The target is a C_GCAxxG_C_C family protein.

Target sequence: MSEVEKAVSCFNEGFMCSQAVLSAYAEQFGLDHEAALRVSAAFGGGMGRMGETCGAVTGAFMVIGLKYGRTAVQDTQSHEKTTRLVKEFVDRFKSINGSILCRELLGCDLSTPDGLKTFVDKKLRDSLCAKFVRDAAEIVEQLLK

Starting minibinder sequence: SLERKVERLIESELERRVVEEYKRKGASVEARYAALQLARQEGLSGQESADYIEEFLRVVMLI

Co-folded model of the target and the binder:
């Protein structure tokens, strides 16, 4: 099973979009599965259900950082690469989906009762969020080459 | 309190069982209140209301 398919499967199982994307790549880059789920948990629902940055996007950022992020202040090369890949990810994700904000991607705000109603009634978790998870994982997969 | 508002909105034992189940599963008082308010807004009662509340809370707990 590809990492993209692992991410989608994890999301369909009931994990948050950020957990799905990060955990699909985590062990490959030295982060154990449980730690990956824990560290990414706060980013679901557009950062704690505030409708901010989509968890599939922040999950992708964490994957990029896990592989390329600097661990020494003077490692300018790693820092520049990480920043460049984040910007490239955002450009590609926006090209497909139009935004990186949960409330804009869904057309409703999960921080409000009306937004939650729309999300549930229109089954947006399955119809849109699963797509965002797949798109994010596919972009990340390309960028990690 | 918001817990008292939740209690006042429960109209049946069917609804109470779902609300209490999801409280035990960790659904916030805000989510439980919203589920009940929306069931009232939709004019639901009995099993239809309990089913709506259950689906709402199930999905909300996945985000």

Every structure and every change in binding described here is a computer prediction, not a measurement.

## Position 56

Suppose the starting binder, our first template, acquires F56->W: which way does predicted binding move? Downward, most likely. F56, in the binder's fourth helix, rests against target residues L116 and V120. Tryptophan is also aromatic but may be too bulky for this hydrophobic patch, although the candidate cannot be placed reliably enough to tell.

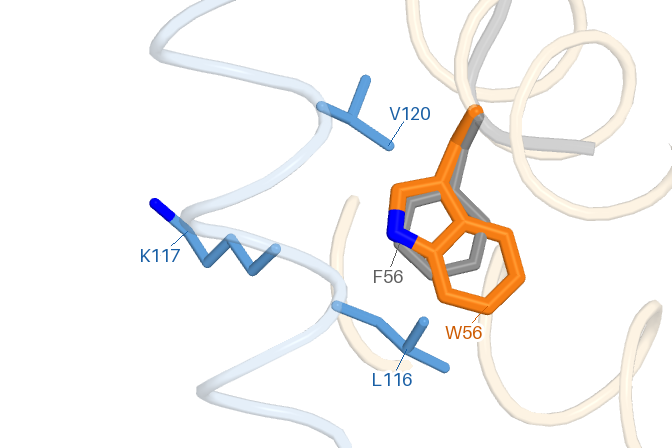
F56->W beside target L116, K117 and V120, with the old side chain gray, the new one orange and target residues blue. These views use one predicted model apiece and draw its polar contacts as dashes; the text goes by what most predictions agree on, which may be fewer bonds.

## Position 59

Would V59->K make a stronger or a weaker candidate? Weaker, the prediction suggests. The binder's V59, one turn further along helix 4, lies against target F119 and V120. Where the lysine would sit is uncertain, but a charged group is plausibly a poor partner for these nonpolar side chains.

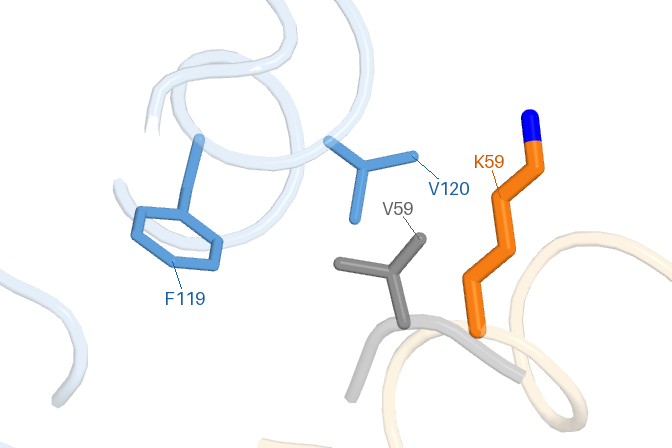
V59->K with target F119 and V120.

## Position 63

If the binder carried I63->Y, would it bind more strongly? No, binding is expected to weaken instead. I63 ends the chain just beyond helix 4, nestled among target R49, L110 and F119. A large ring with a polar tip may fit there less well than isoleucine, though there is no dependable structure to check.

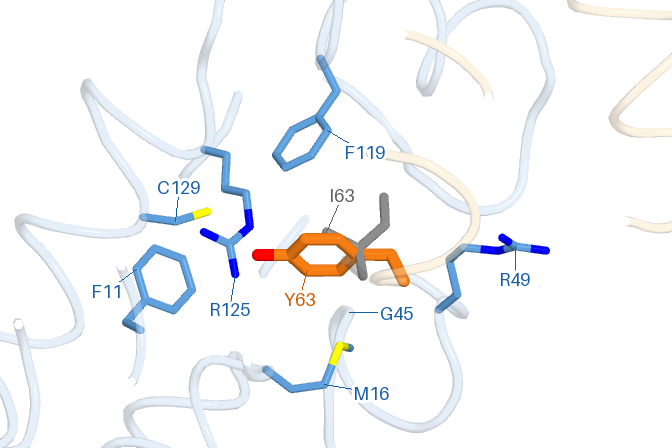
I63->Y among target residues including M16, R49, F119 and R125.

## Position 60

Is V60->E worth synthesizing for tighter binding? Probably not; computed binding looks unchanged, and the template keeps its valine. V60, in helix 4, hydrogen-bonds to target R49 through the backbone. Such a bond need not depend on the side chain, which could explain the tolerance, but the glutamate's placement remains unresolved.

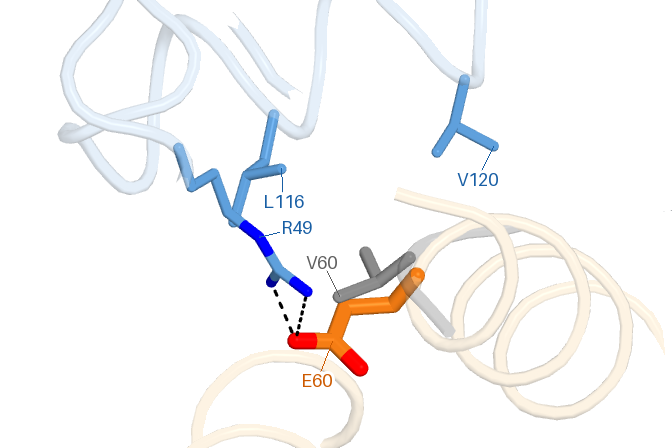
V60->E near target R49, L116 and V120.

## Position 42

If E42->Y were made, would binding suffer? No, it is predicted to hold steady. E42, in binder helix 3, forms a salt bridge with target K117. Tyrosine gives up the charge but hydrogen-bonds to both K117 and D121 of the target, and leans against the latter. The exchange seems about even, and E42 stays.

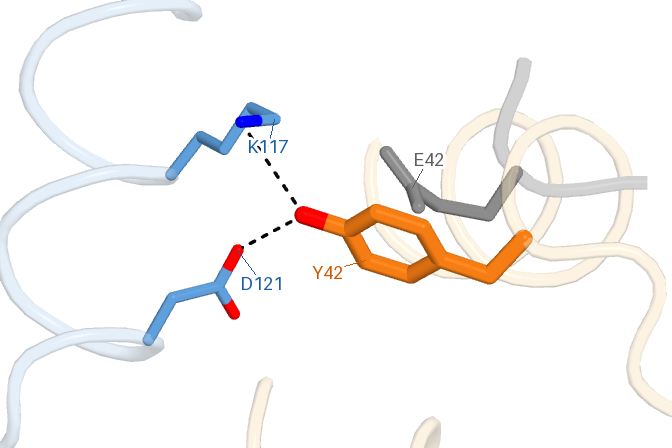
E42->Y with target K117 and D121.

## Position 62

Would L62->S compromise the binder's hold? Unlikely; the modelled hold stays about the same. L62, at the end of helix 4, touches target G14 and R125. The small serine no longer reaches G14, but remains against R125 and adds a hydrogen bond to it, perhaps making up the loss. The template is unchanged.

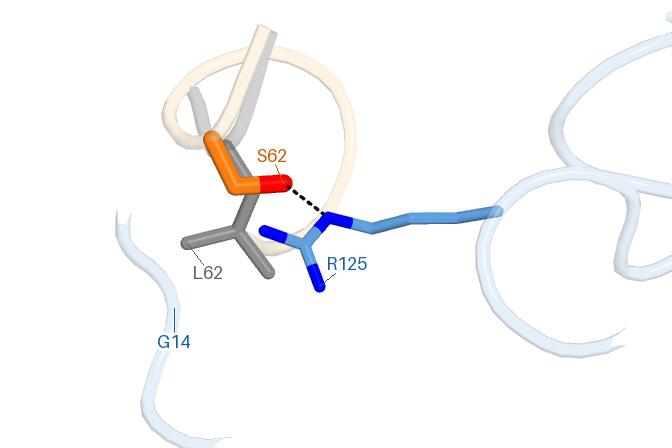
L62->S beside target G14 and R125.

## Position 38

Imagine the template acquiring L38->I: where does predicted binding go? Upward, most likely. Both residues sit in helix 3 against target K117, whose long hydrocarbon stem offers a nonpolar surface. Isoleucine branches closer to the backbone and may fit more snugly, but the contacts alone do not explain the gain. I38 joins the template.

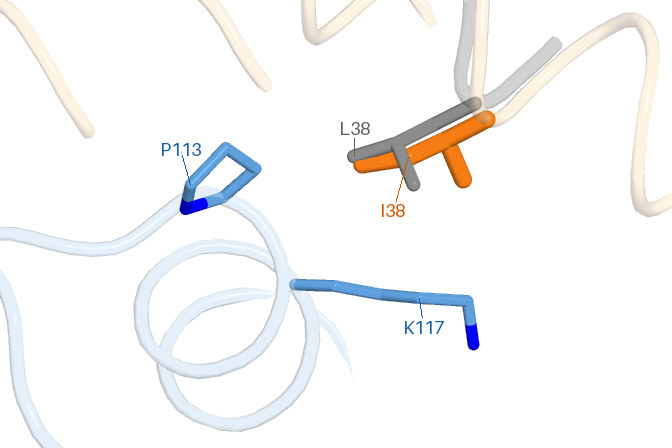
L38->I near target P113 and K117.

## Position 31

Is a candidate with A31->D stronger or weaker? Far stronger, by the prediction. The alanine, in helix 3, makes no lasting contact with the target, whereas aspartate forms a salt bridge with target R49. That loop arginine already meets binder V60 and I63, so the new charge pair probably helps secure it from a second helix. D31 is carried forward alongside I38.

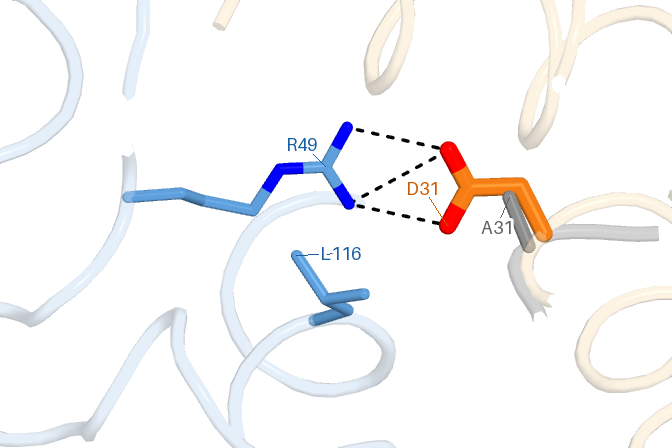
A31->D with target R49 and L116.

## Positions 5, 47, 59 and 62

If the binder carried K5->R, Q47->E, V59->T and L62->M together, would binding strengthen? No, it is expected to stay about the same. Positions 5 and 47, in helices 1 and 4, have no stable target partner before or after. Threonine, shaped much like valine, still meets target F119 and V120, and methionine still meets G14 and R125. A contact that the template's V60 makes with target L116 disappears, but the interface is largely preserved. None of these mutations is kept.

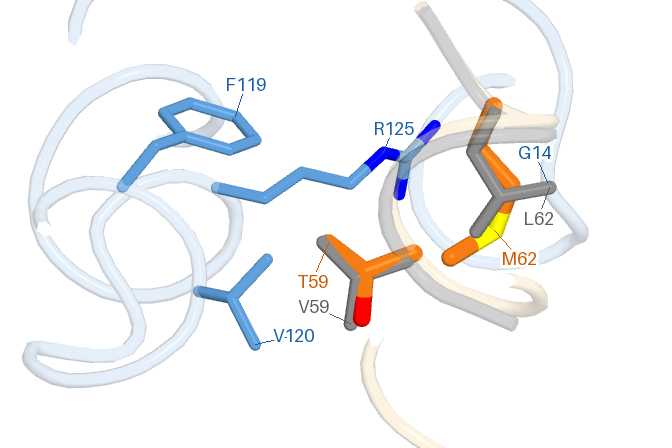
L62->M and V59->T with target G14, F119, V120 and R125.

## Positions 38, 42, 56 and 63

Is a candidate combining I38->Q, E42->W, F56->W and I63->L worth making for a tighter grip? No, it is predicted to bind far worse. The mutations replace both binder partners of target K117, enlarge the ring facing L116 and V120, and reshape the residue beside R49, L110 and F119. No trustworthy arrangement emerges, and blame cannot be pinned on one mutation, although F56->W is unfavorable alone.

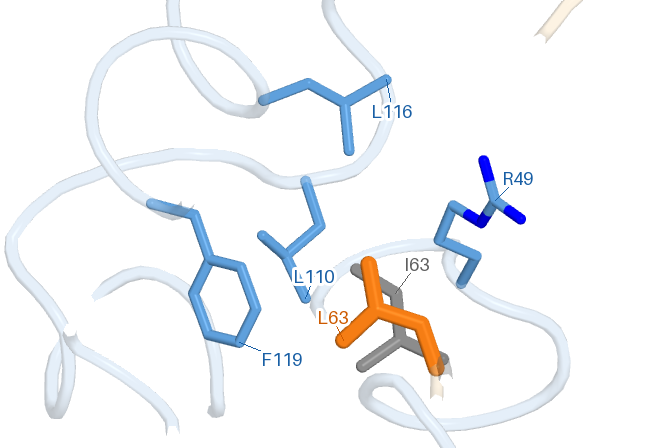
I63->L near target R49, L110, L116 and F119.

## Position 55

Would binding suffer with E55->P? Yes, severely, according to the prediction. Glutamate and proline alike only graze target V120, so direct contacts do not account for it. The likelier cause is the backbone: position 55 lies within helix 4, and proline, lacking an amide hydrogen, could distort the helix that presents binder F56 and V59.

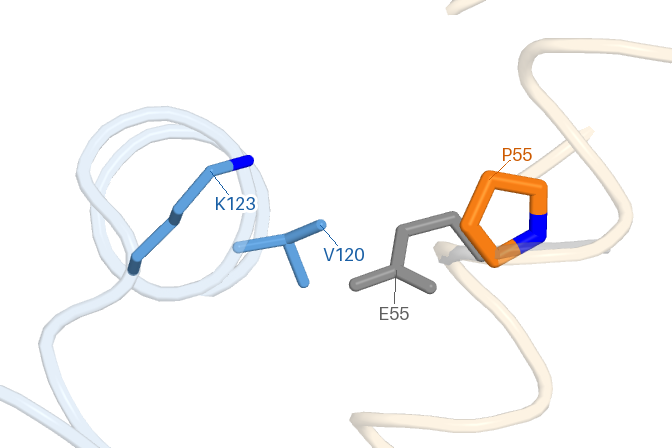
E55->P near target V120 and K123.

## Position 63 again

Would I63->D loosen the binder's hold? Yes, the computed hold is far weaker. Isoleucine's close fit against target R49, L110 and F119 gives way to glancing contacts with M16, R49, F119 and R125. Despite the nearby arginines, aspartate forms no salt bridge, which suggests that this spot needs well-shaped hydrophobic bulk more than negative charge.

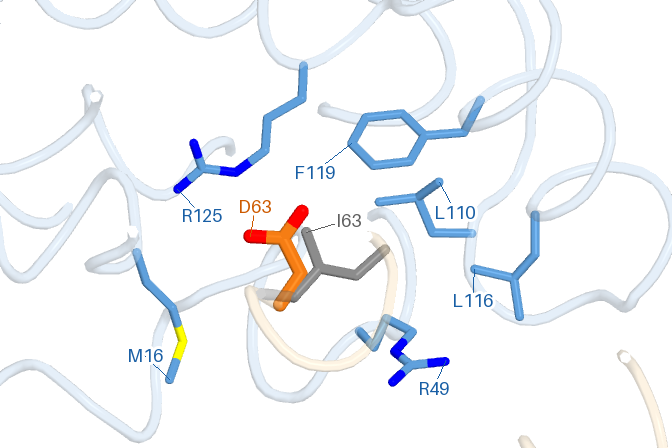
I63->D among target M16, R49, L110, L116, F119 and R125.

## Position 38 again

If the template takes on I38->E, which way does predicted binding move? Sharply downward. Glutamate stays against target K117 and even forms a salt bridge with it. However, binder E42 loses its packing against that lysine and sits near the like-charged target D121, while binder V60 parts from target L116. Crowding acids around one lysine may cost more than the new bridge returns.

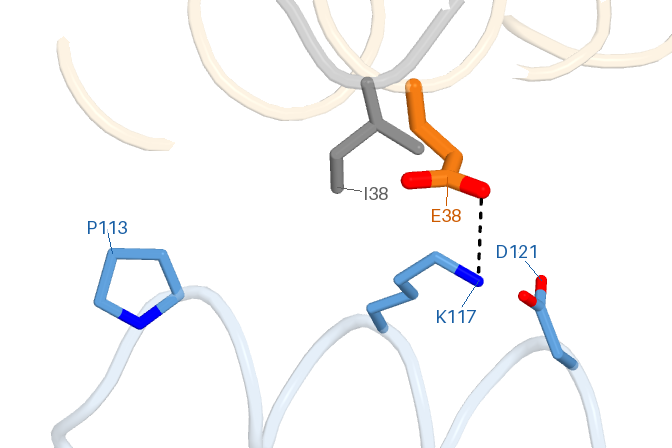
I38->E with target P113, K117 and D121.

## Position 52

Would Y52->Q give a stronger or a weaker candidate? Much weaker, as modelled. Y52, in helix 4, hydrogen-bonds to target D121. Glutamine can donate hydrogen bonds too, but lacks the reach and rigidity of tyrosine. That may be the trouble, though this candidate's bound structure is too uncertain to say.

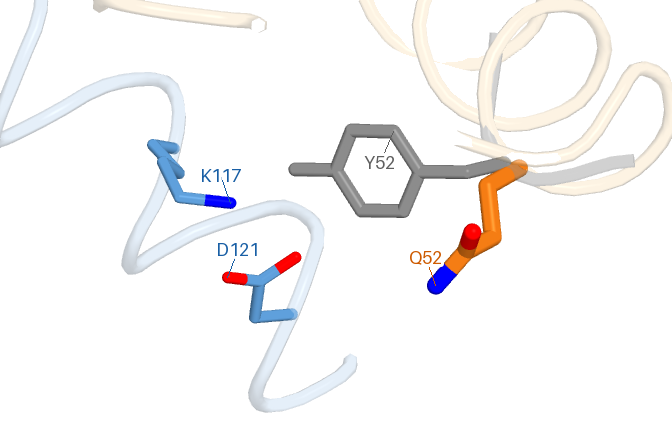
Y52->Q near target K117 and D121.

## Position 59 again

With V59->D, would the binder bind more tightly? No, it is predicted to bind more weakly. Aspartate only brushes target F119 and V120, where valine fits closely. Binder E55 gains contact with target V120 and a salt bridge to K123, apparently without repaying the loss. As with lysine, charge seems unwelcome at position 59.

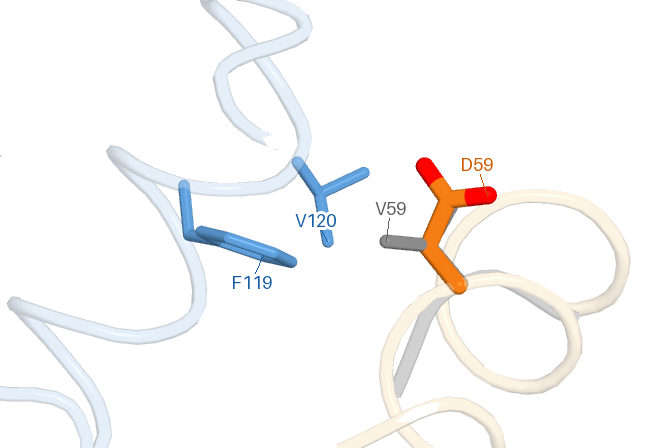
V59->D beside target F119 and V120.

## Position 31 again

Does D31->Q merit synthesis if the goal is affinity? No, its expected binding is far worse. The salt bridge to target R49 is gone, and the neutral glutamine scarcely reaches the arginine. With alanine and glutamine both well behind aspartate, negative charge appears to matter here more than polarity alone.

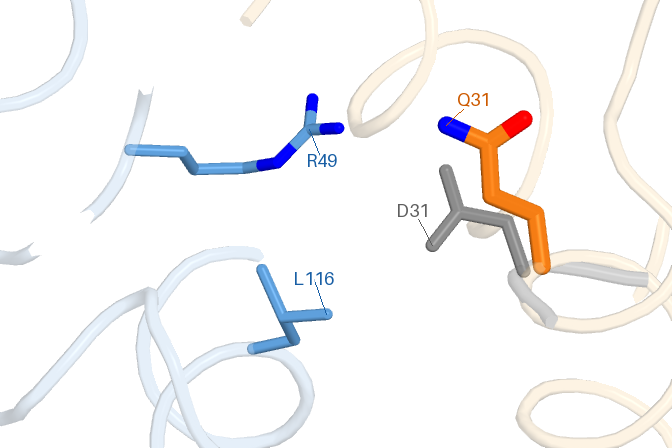
D31->Q with target R49 and L116.

## Position 56 again

Now that the template has D31 and I38, would binding suffer from F56->W? Yes, predicted binding falls steeply. This time the tryptophan can be placed, and it meets target L116 and V120 as phenylalanine does. Binder V60 loses touch with L116, but that also happens in a candidate with unchanged predicted binding. The contacts leave the drop unexplained, and an oversized ring remains only an inference.

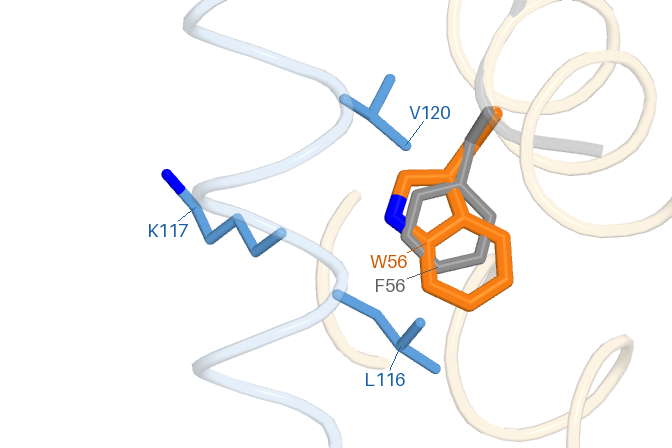
F56->W beside target L116, K117 and V120.

## Positions 15, 34, 42 and 62

Would E15->D, A34->I, E42->D and L62->M together compromise the hold? Unlikely; it is predicted to tighten, and this candidate becomes the template. Position 15, in helix 2, has no regular target contact either way. In helix 3, I34 reaches target P113, giving it a hydrophobic partner that alanine does not provide. The shorter D42 keeps the salt bridge to target K117, but no longer lies against it and comes near the negative D121.

M62 retains leucine's contacts with target G14 and R125, while binder V60 loses target L116. The new contact at P113 is a tempting explanation, but no candidate tests A34->I alone, so the credit belongs to the set.

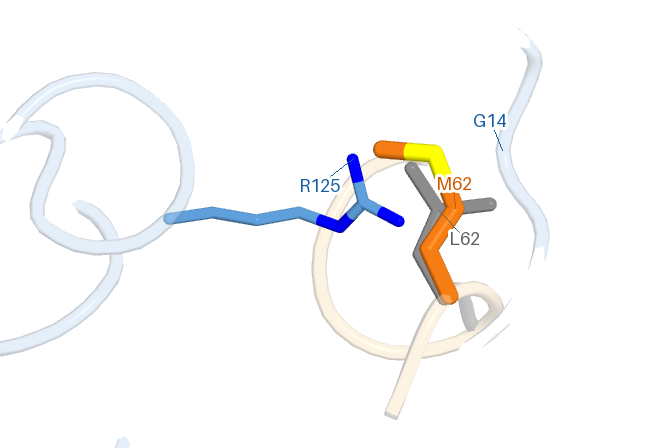
L62->M with target G14 and R125.

## What the target wants

The last template ranks best of the series, with predicted binding far better than the starting binder's. It carries E15->D, A31->D, A34->I, L38->I, E42->D and L62->M.

Final sequence: SLERKVERLIESELDRRVVEEYKRKGASVEDRYIALQIARQDGLSGQESADYIEEFLRVVMMI

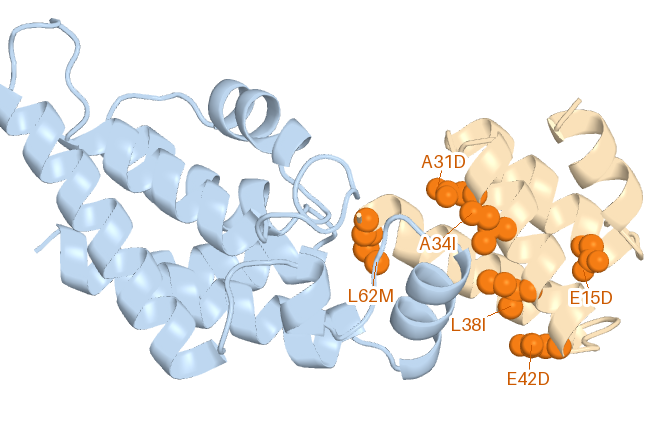
The whole final complex, with the target pale blue, the binder pale orange and side chains that differ from the start as orange spheres.

So what should a binder offer this target? The predictions favor a hydrophobic center of the right size: F56 against target L116 and V120, V59 against F119 and V120, and I63 among R49, L110 and F119. Beside it they favor isoleucine at binder position 38 against target K117, and possibly another at 34 against P113.

The polar anchors they favor are binder D31, paired with target R49, and binder Y52, hydrogen-bonded to target D121. Binder positions 42, 60 and 62 look more forgiving.

They argue against charge at 59, aspartate or tyrosine at 63, tryptophan at 56, glutamate at 38, glutamine at 31 or 52, and proline at 55. A new salt bridge appears most useful where it adds to the interface without displacing a well-fitted hydrophobic side chain.